Fitting a nanobody to a helical face of an antibiotic biosynthesis monooxygenase

The target is an antibiotic biosynthesis monooxygenase from Flavobacteriales, and the binder is a nanobody. Both are numbered sequentially along the chains shown, not by an antibody scheme.

Target sequence: MKTRFNMGILRIVRMEFEEQSVASFDVLFQEIHERIQAFDGCERVMVLTSTSQANQRTTMSWWKDEASLNAYRKSEFFGAVWPRTKALFSKDPIAWSMDWSSEIVRPI
Starting binder sequence: QVQLVESGGGLVQAGGSLRLSCAASGFTSRFLVAAWYRQAPGKEREWVAAISGTSDYTKYADSVKGRFTISRDNAKNTVYLQMNSLKPEDTAVYYCYVLYDKVYWGQGTQVTVSA

Predicted structure:
Amino acid sequence: MKTRFNMGILRIVRMEFEEQSVASFDVLFQEIHERIQAFDGCERVMVLTSTSQANQRTTMSWWKDEASLNAYRKSEFFGAVWPRTKALFSKDPIAWSMDWSSEIVRPI
Amino acid sequence: QVQLVESGGGLVQAGGSLRLSCAASGFTSRFLVAAWYRQAPGKEREWVAAISGTSDYTKYADSVKGRFTISRDNAKNTVYLQMNSLKPEDTAVYYCYVLYDKVYWGQGTQVTVSA
């Protein structure tokens, strides 16, 4: 039995912002980004901007396992920040998690 | 009970400087992010600058980069906008914006820059 050795969790959160709030979120997220990346079991965090919808942001975070992701989501930091960032959204965010396996990317 | 009090607006000649203040009272925590917006007559409100609540991360609209500086004093729960090299096109009502438990807006302070 081998497959669990190569699996981690990818968490995706897509957010839509009030037009007047997206720049404020970008500033706030620079601090949030560092804090998420410092959590035990967090391997990588990215923020992505839609090429067609300027008020949309997507975060991708890679976690060692579901337990690590859940520990972050139950943390005092998450609880102190997440409810307040909802005030910046124009719509409820959409979020999901996926198992993933490694892929070898051929050098060019 | 909760209040944002803006001050520092006024009339100034082009090339001059003003310092806006936004003092927050009645809040039980620090803000997560604060910003300044402005609205000129007949135009939509536009973002000017933002600052994070606990770090020195800032961002500026291109039209004000190099001339305006946002800052904060967390002990006084106050956000500042230092405006240098003012131009007539900076004329607007300036609004304080802060995120606490929700977004709060100030009442606005008029800045008028004469030629």
């Amino acid at each position: 039995m081998k497959t669990r050795f190569n699996m981690g969790i990818l968490r995706i959160v897509r957010m839509e912002f009030e037009e007047q709030s997206v720049a404020s979120f970008d500033v706030l997220f620079q601090e949030i980004h560092e804090r998420i990346q410092a959590f035990d079991g967090c391997e990588r965090v990215m923020v992505l901007t839609s090429t067609s919808q300027a008020n949309q942001r997507t975060t991708m975070s890679w976690w060692k396992d579901e337990a690590s992701l859940n520990a972050y989501r139950k943390s005092e930091f998450f609880g102190a920040v997440w409810p307040r960032t909802k005030a910046l959204f124009s719509k409820d965010p959409i979020a999901w998690s996926m198992d993933w396996s490694s892929e070898i990317v051929r050098p060019i | 009970q909760v209040q944002l009090v803006e001050s520092g607006g006024g009339l100034v000649q082009a090339g001059g400087s003003l310092r806006l203040s936004c003092a927050a009272s009645g809040f039980t925590s620090r803000f997560l992010v604060a910003a300044w917006y402005r609205q000129a007559p007949g135009k939509e409100r536009e973002w000017v600058a933002a600052i994070s609540g606990t770090s020195d991360y800032t961002k500026y609209a291109d039209s004000v980069k190099g001339r305006f500086t946002i800052s904060r004093d967390n002990a006084k729960n106050t956000v500042y906008l230092q405006m240098n090299s003012l131009k007539p096109e900076d004329t607007a009502v300036y609004y304080c914006y802060v995120l606490y438990d929700k977004v709060y807006w100030g009442q606005g302070t008029q800045v008028t820059v004469s030629a």

The site poses a mixed chemical problem. Two target helices offer greasy side chains (V27, L28, V81, L88) set among charged ones: acidic D26 and E31, basic R84. In the starting model, the binder's L32, V33 and L99 covered the greasy part, K59 formed a salt bridge with D26, T54 hydrogen-bonded to E31, and Y97 reached S21 and S24. A good binder had to bury the grease without leaving the charges unanswered.

The structures and binding outcomes described here were all computed; none was measured. Each variant was built on the incumbent, the best design so far, which at first was the starting design.

1. The first substitution was R30P, in CDR1. R30 touched the target only through its backbone, which hydrogen-bonded to the target's R84. When introduced into this binder, R30P was predicted to improve binding to the target, and it was carried forward. P30 kept the backbone bond, while T54 gained a backbone hydrogen bond to E31 and packed against it. Proline is rigid, which may have helped to hold the loop in shape.

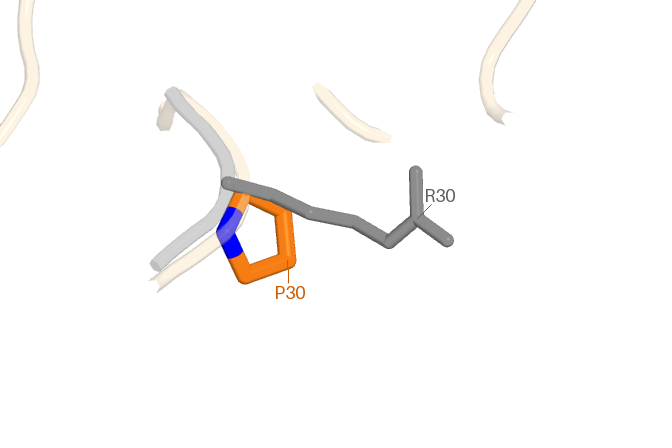
Close-up of R30P, with the old side chain in gray and the new one in orange; no target residue, which would be blue, is close enough to be drawn. Here and below, any dashes link polar atoms that lie close in one sampled model; a bond that most other predictions lack is treated as absent in the text.

2. The next variant carried G53P, in CDR2, where G53 made only slight contact with the target's E31. With G53P in place, predicted binding was weaker than for the incumbent, which stayed unchanged. P53 packed against L28 and E31, but L32 lost L28, V33 lost V27, and Y97 no longer packed on S21. The new contact was probably paid for by its neighbours.

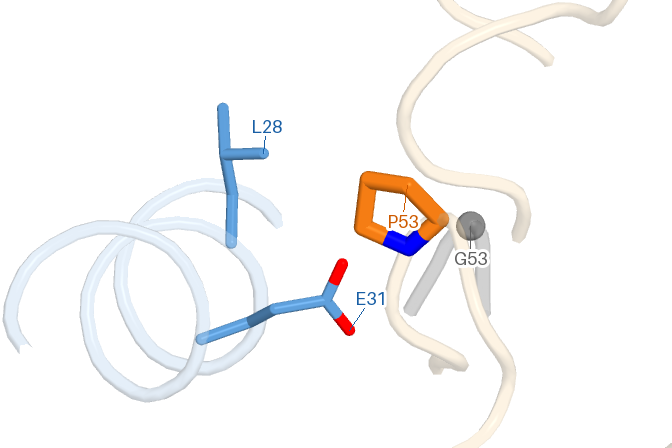
Close-up of G53P beside the target's L28 and E31.

3. Four substitutions came together: P30N, L32G and V33I in CDR1, and K59R in CDR2. P30 held R84 through its backbone, L32 packed on L28, V81 and R84, V33 on S24 and V27, and K59 paired with D26 while packing on V27. Where these were made, the binder's predicted affinity slipped badly, and the incumbent stayed. No reliable pose emerged, so there are no new contacts to read. Glycine has no side chain to replace leucine's greasy contact, which may have contributed, but the four cannot be separated.

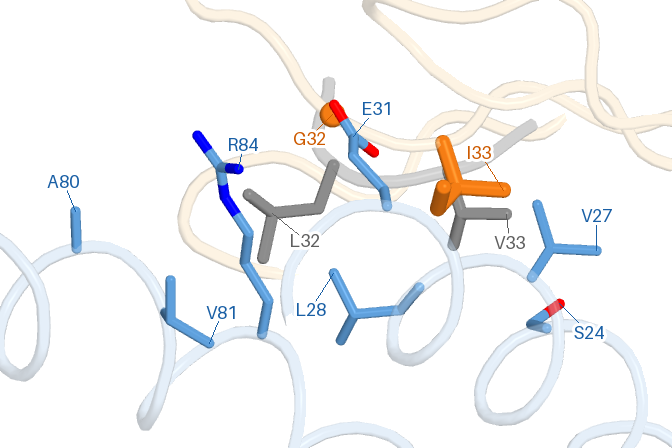
Close-up of V33I and L32G, with the target's S24, V27, L28, E31, A80, V81 and R84.

4. This variant carried S52V, in CDR2. S52 hydrogen-bonded to the target's E31 and packed against it. The S52V variant looked like a worse binder than the incumbent by prediction, and was dropped. V52 packed on V27, L28 and E31, and S55 picked up a hydrogen bond to E31, but T54 lost its backbone bond and packing there. Valine's side chain cannot hydrogen-bond, a likely handicap beside a charged glutamate.

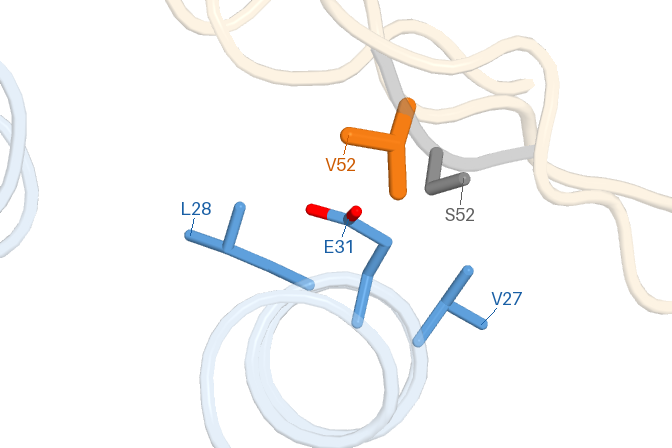
Close-up of S52V beside the target's V27, L28 and E31.

5. Next came L99W, in CDR3, where L99 packed on the target's R84 and L88. As for L99W, the binder ended up binding worse in the prediction, and the incumbent was kept. W99 itself reached further, packing on S24, L28, R84, T85 and L88 and hydrogen-bonding to the backbone of R84. Yet L32 lost V81, and A50 and K59 both lost V27. The bulky ring may have disturbed contacts elsewhere.

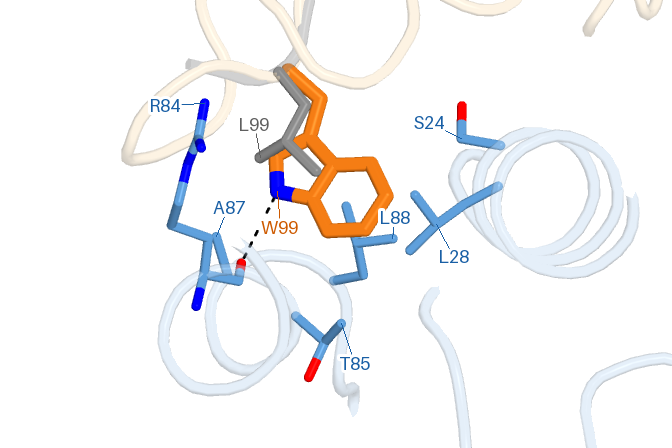
Close-up of L99W among the target's S24, L28, R84, T85, A87 and L88.

6. Two substitutions were paired: V33S in CDR1 and Y97N in CDR3. V33 packed on the target's S24 and V27; Y97 packed on S21 and S24 and hydrogen-bonded to S21. When introduced into this binder, the pair was predicted to have no real effect on binding, and was not carried forward. S33 hydrogen-bonded to the backbone of S24, while N97 scarcely met S24. A50 gained A23 and S52 gained V27, which may have offset the losses.

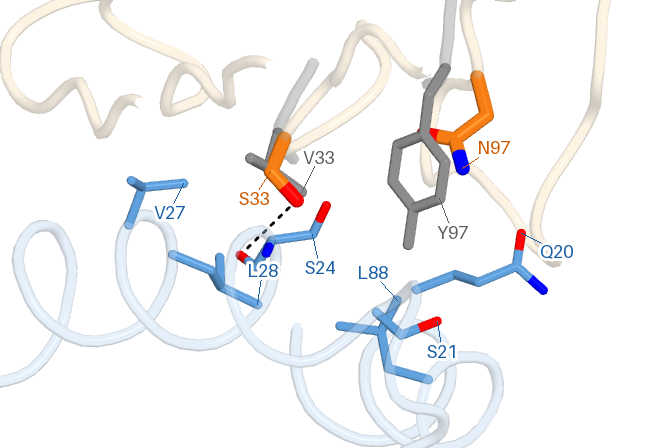
Close-up of V33S and Y97N, with the target's Q20, S21, S24, V27, L28 and L88.

7. Position 52 was revisited with S52F, replacing the serine that hydrogen-bonded to the target's E31. With S52F in place, predicted binding was far weaker than for the incumbent, which stayed. The model gave no trustworthy pose, so contacts cannot explain the drop. Phenylalanine is much larger than serine and cannot hydrogen-bond through its side chain, so a poor fit is plausible.

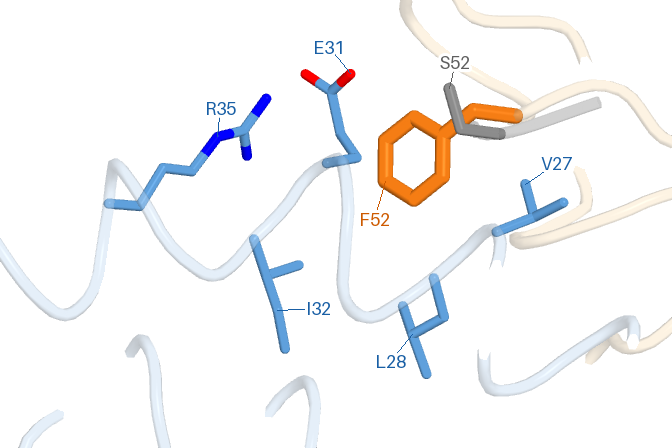
Close-up of S52F near the target's V27, L28, E31, I32 and R35.

8. Four substitutions were combined: S29E in CDR1, T54S and D56L in CDR2, and L99W in CDR3. S29 grazed the target's R84 and D56 grazed E31; T54 held E31 through backbone and side chain, and L99 packed on R84 and L88. Where these were made, predicted affinity was about preserved, so the incumbent stayed. S54 kept both hydrogen bonds but lost the packing, E29 and L56 made no lasting contact, and W99 again spread widely. P30 lost its bond to R84. Gains and losses may simply have cancelled.

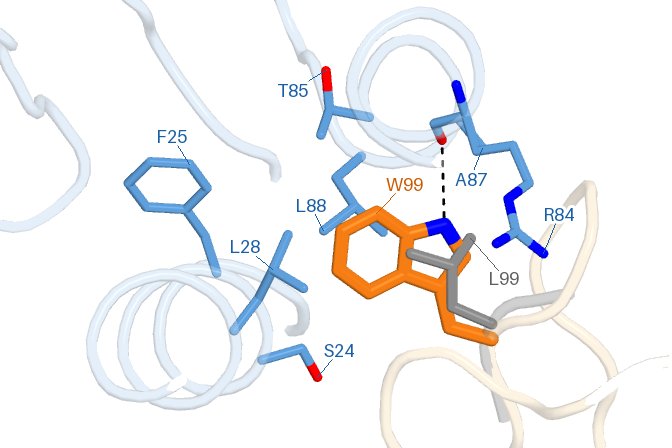
Close-up of L99W with the target's S24, F25, L28, R84, T85, A87 and L88.

9. This variant joined V33S in CDR1 to T54K in CDR2. V33 packed on the target's S24 and V27, and T54 both hydrogen-bonded to E31 and packed on it. The variant looked like a worse binder than the incumbent by prediction, and was set aside. K54 kept its backbone bond to E31 but came near R35, S33 made only light contact, and P30 lost its bond to R84. Repulsion between K54 and R35, both positive, is one possible reason.

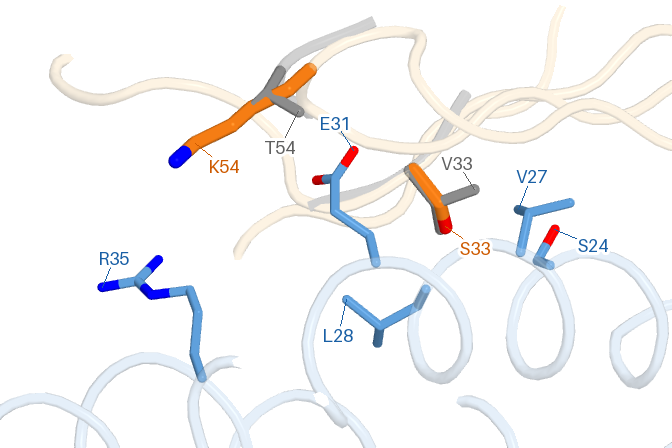
Close-up of T54K and V33S, with the target's S24, V27, L28, E31 and R35.

10. F31W changed a CDR1 residue that only brushed the target's R84. As for F31W, the binder ended up binding much worse in the prediction, and the incumbent was retained. W31 made no stable contact, L32 lost V81, K59 lost V27, and T54 no longer packed on E31. Tryptophan's extra bulk may have disturbed the loop, though these losses do not fully account for so large a drop.

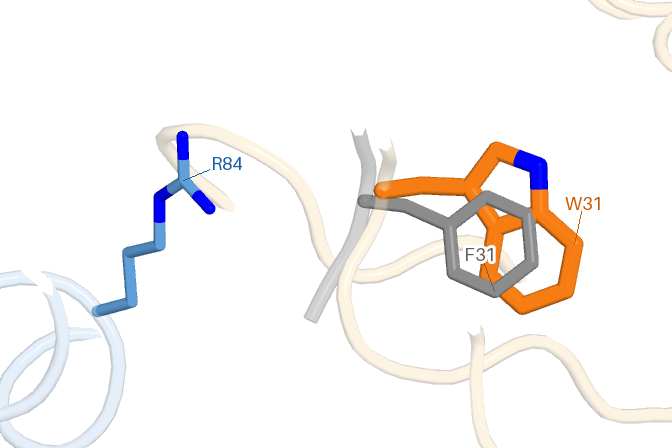
Close-up of F31W near the target's R84.

11. Four substitutions arrived together: G53P in CDR2, and L99W, Y100S and K102L in CDR3. G53 grazed the target's E31, L99 packed on R84 and L88, Y100 hydrogen-bonded to R84 through its backbone, and K102 grazed A87. When introduced into this binder, the set was predicted to improve binding, and all four were carried forward. P53 packed on L28 and E31, W99 covered S24, L28, R84, T85 and L88, and Y97 added a hydrogen bond to S24. S100 lost its bond to R84, and L102 still only grazed A87. G53P and L99W had each looked worse alone, so any benefit may depend on the combination.

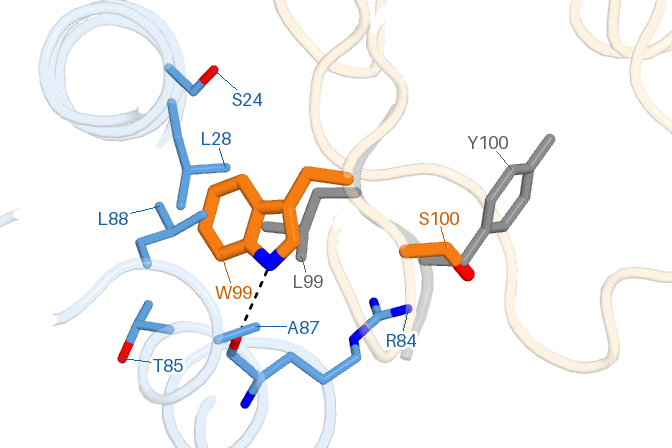
Close-up of L99W and Y100S, with the target's S24, L28, R84, T85, A87 and L88.

12. D56P in CDR2 was paired with S100Q in CDR3. D56 sat near the target's E31, negative beside negative, and S100 lightly touched R84. With both in place, predicted binding was weaker than for the incumbent, which stayed. P56 packed on E31, Q100 still only touched R84, and V33 and S52 each gained V27. These contacts do not explain the loss, though K59 did come near the target's R57, also positive.

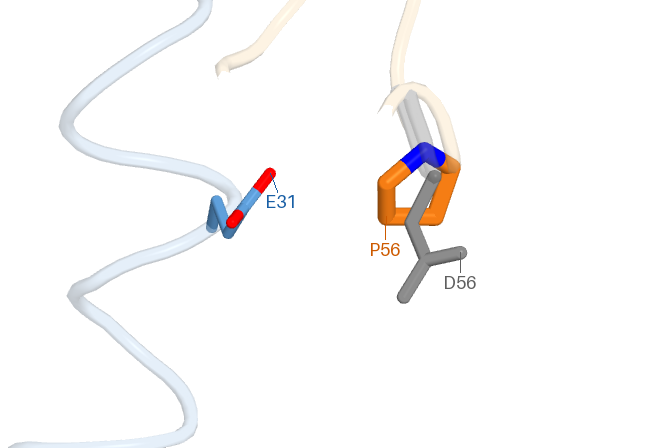
Close-up of D56P beside the target's E31.

13. Y97D replaced a CDR3 tyrosine that hydrogen-bonded to the target's S21 and S24 and packed on both. Where Y97D was made, the binder's predicted affinity slipped sharply, and it was rejected. D97 made no stable contact, W99 lost its hydrogen bond to the backbone of R84, and W105 lost Q20. Asparagine, similar in size, had been tolerated alongside V33S in an earlier incumbent, so the negative charge may be what hurt.

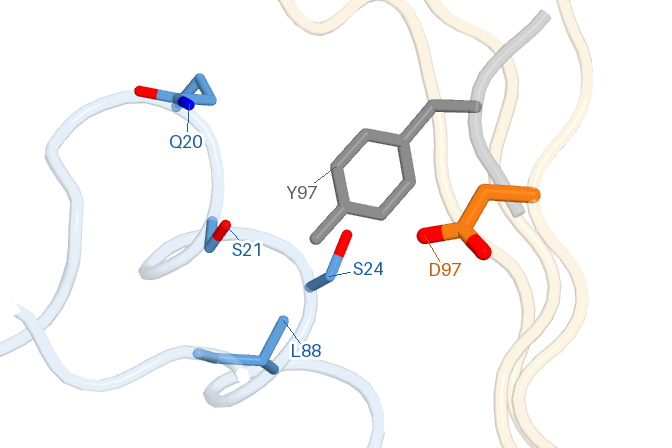
Close-up of Y97D with the target's Q20, S21, S24 and L88.

14. Four substitutions were made: L32S in CDR1, A50I and D56H in CDR2, and S100Y in CDR3. L32 packed on the target's R84 and A50 on V27; D56 lay near E31, and S100 grazed R84. The variant looked like a much worse binder than the incumbent by prediction, and was dropped. I50 packed on A23 and V27, but S32, H56 and Y100 made only slight contacts. Serine's small side chain gives up leucine's packing, though that alone hardly explains the size of the fall.

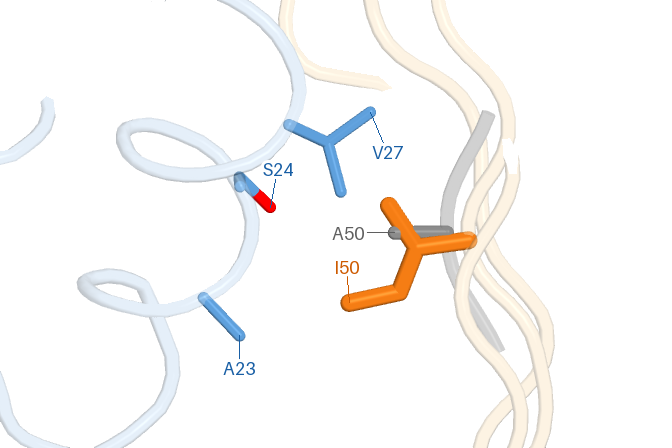
Close-up of A50I with the target's A23, S24 and V27.

15. This set was S29G and L32N in CDR1, with A50P and S52I in CDR2. S29 grazed the target's R84, L32 packed on it, A50 packed on V27, and S52 hydrogen-bonded to E31. As for this set, the binder ended up binding far worse in the prediction, and the incumbent stayed. N32 hydrogen-bonded to R84 and P50 kept V27, but P53 lost both L28 and E31. Isoleucine, like valine, cannot replace the serine's hydrogen bond, which may be part of the cause.

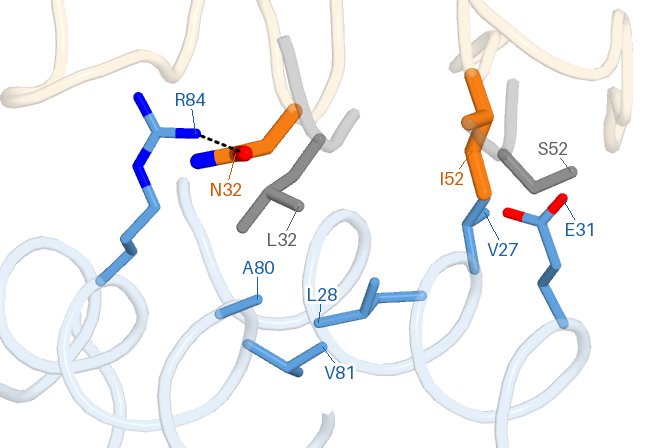
Close-up of S52I and L32N, with the target's V27, L28, E31, A80, V81 and R84.

16. P30Y in CDR1 came with W99V in CDR3. P30 held the target's R84 through its backbone, and W99 packed broadly from S24 to L88. When introduced into this binder, the pair was predicted to impair binding severely, and was not kept. No dependable pose resulted. Valine is far smaller than tryptophan and could not cover the same area, but P30Y may share the blame.

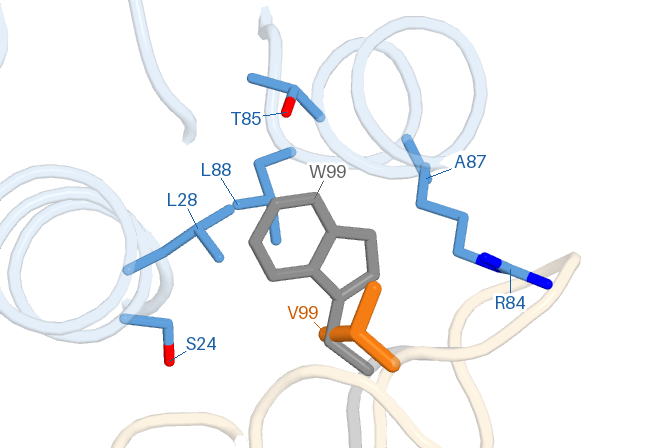
Close-up of W99V among the target's S24, L28, R84, T85, A87 and L88.

17. D101E altered a CDR3 residue that skimmed the target's R84 and A87. With D101E in place, predicted binding was about the same as for the incumbent, which was kept. E101 skimmed the same two residues. The charge was unchanged and the side chain only slightly longer, which fits the small effect.

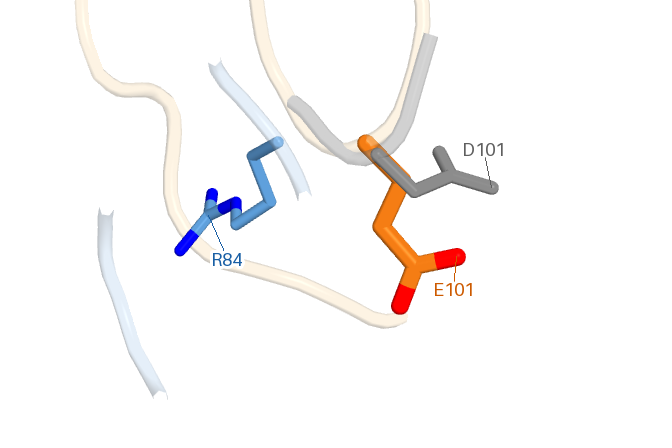
Close-up of D101E near the target's R84.

18. F31P in CDR1 was paired with Y57Q in CDR2. F31 made no lasting contact, while Y57 packed on the target's Q30 and E31. Where both were made, the binder's predicted affinity climbed, and the pair was carried forward. Q57 packed on the same two residues and P31 still touched nothing, but V33 and S52 gained V27, and D56 packed on E31. A stiffer CDR1 may have helped, though neither substitution was tested alone.

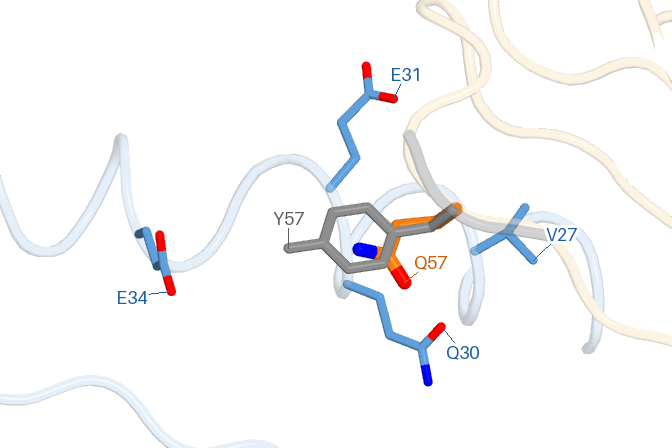
Close-up of Y57Q with the target's V27, Q30, E31 and E34.

19. T54S trimmed a CDR2 threonine that held the target's E31 by backbone and side-chain hydrogen bonds and by packing. The T54S variant looked like a far worse binder than the incumbent by prediction, and was rejected. The whole pose shifted, leaving S54 just grazing E43 and K64. Serine lacks threonine's methyl group, so lost packing may have contributed, but so small a change does not readily explain so large an effect.

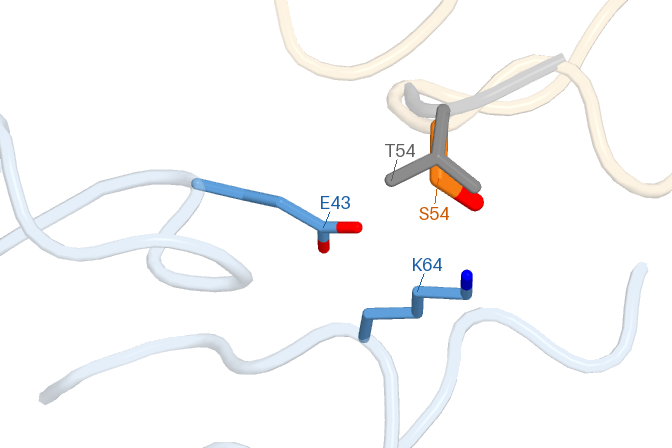
Close-up of T54S near the target's E43 and K64, with the old binder laid onto the new pose.

The best design overall was the variant from paragraph 18, carrying R30P, F31P, G53P, Y57Q, L99W, Y100S and K102L. It was predicted to bind far better than the starting design.

Final binder sequence: QVQLVESGGGLVQAGGSLRLSCAASGFTSPPLVAAWYRQAPGKEREWVAAISPTSDQTKYADSVKGRFTISRDNAKNTVYLQMNSLKPEDTAVYYCYVWSDLVYWGQGTQVTVSA

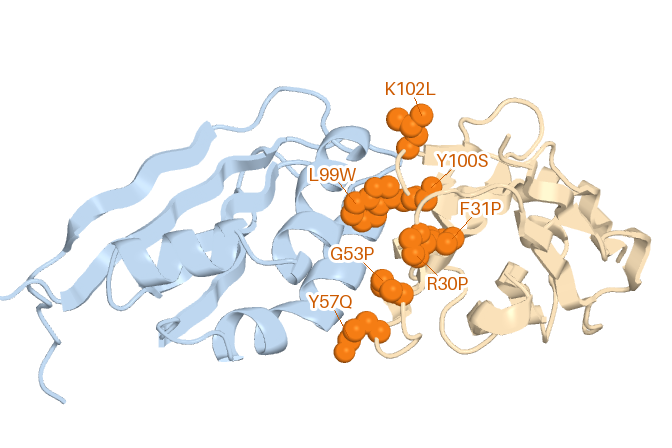
The whole final complex, with the target in pale blue, the binder in pale orange, and the side chains that differ from the start as orange spheres.

What does this target want from a binder? The predictions favor small hydroxyl side chains facing E31: S52 and T54 both hydrogen-bond to it, and no replacement at either position improved binding. Large or purely greasy residues at 52 are best avoided. At 97, tyrosine serves S21 and S24, and aspartate should be avoided. At 99, a broad aromatic can cover the ground from S24 to L88, but tryptophan was favored only in company with other changes.

In CDR1, proline suits position 30, where the backbone meets R84, and tryptophan at 31 is a poor choice. Greasy L32 and V33 appear worth keeping: every set that altered L32 failed badly, though never with that change alone, while V33S gave mixed results in pairs. K59 answers D26 with the opposite charge, and its one replacement came in a failed set. The broader lesson is to judge a new contact by what its neighbours lose, and to retest a substitution when its surroundings change.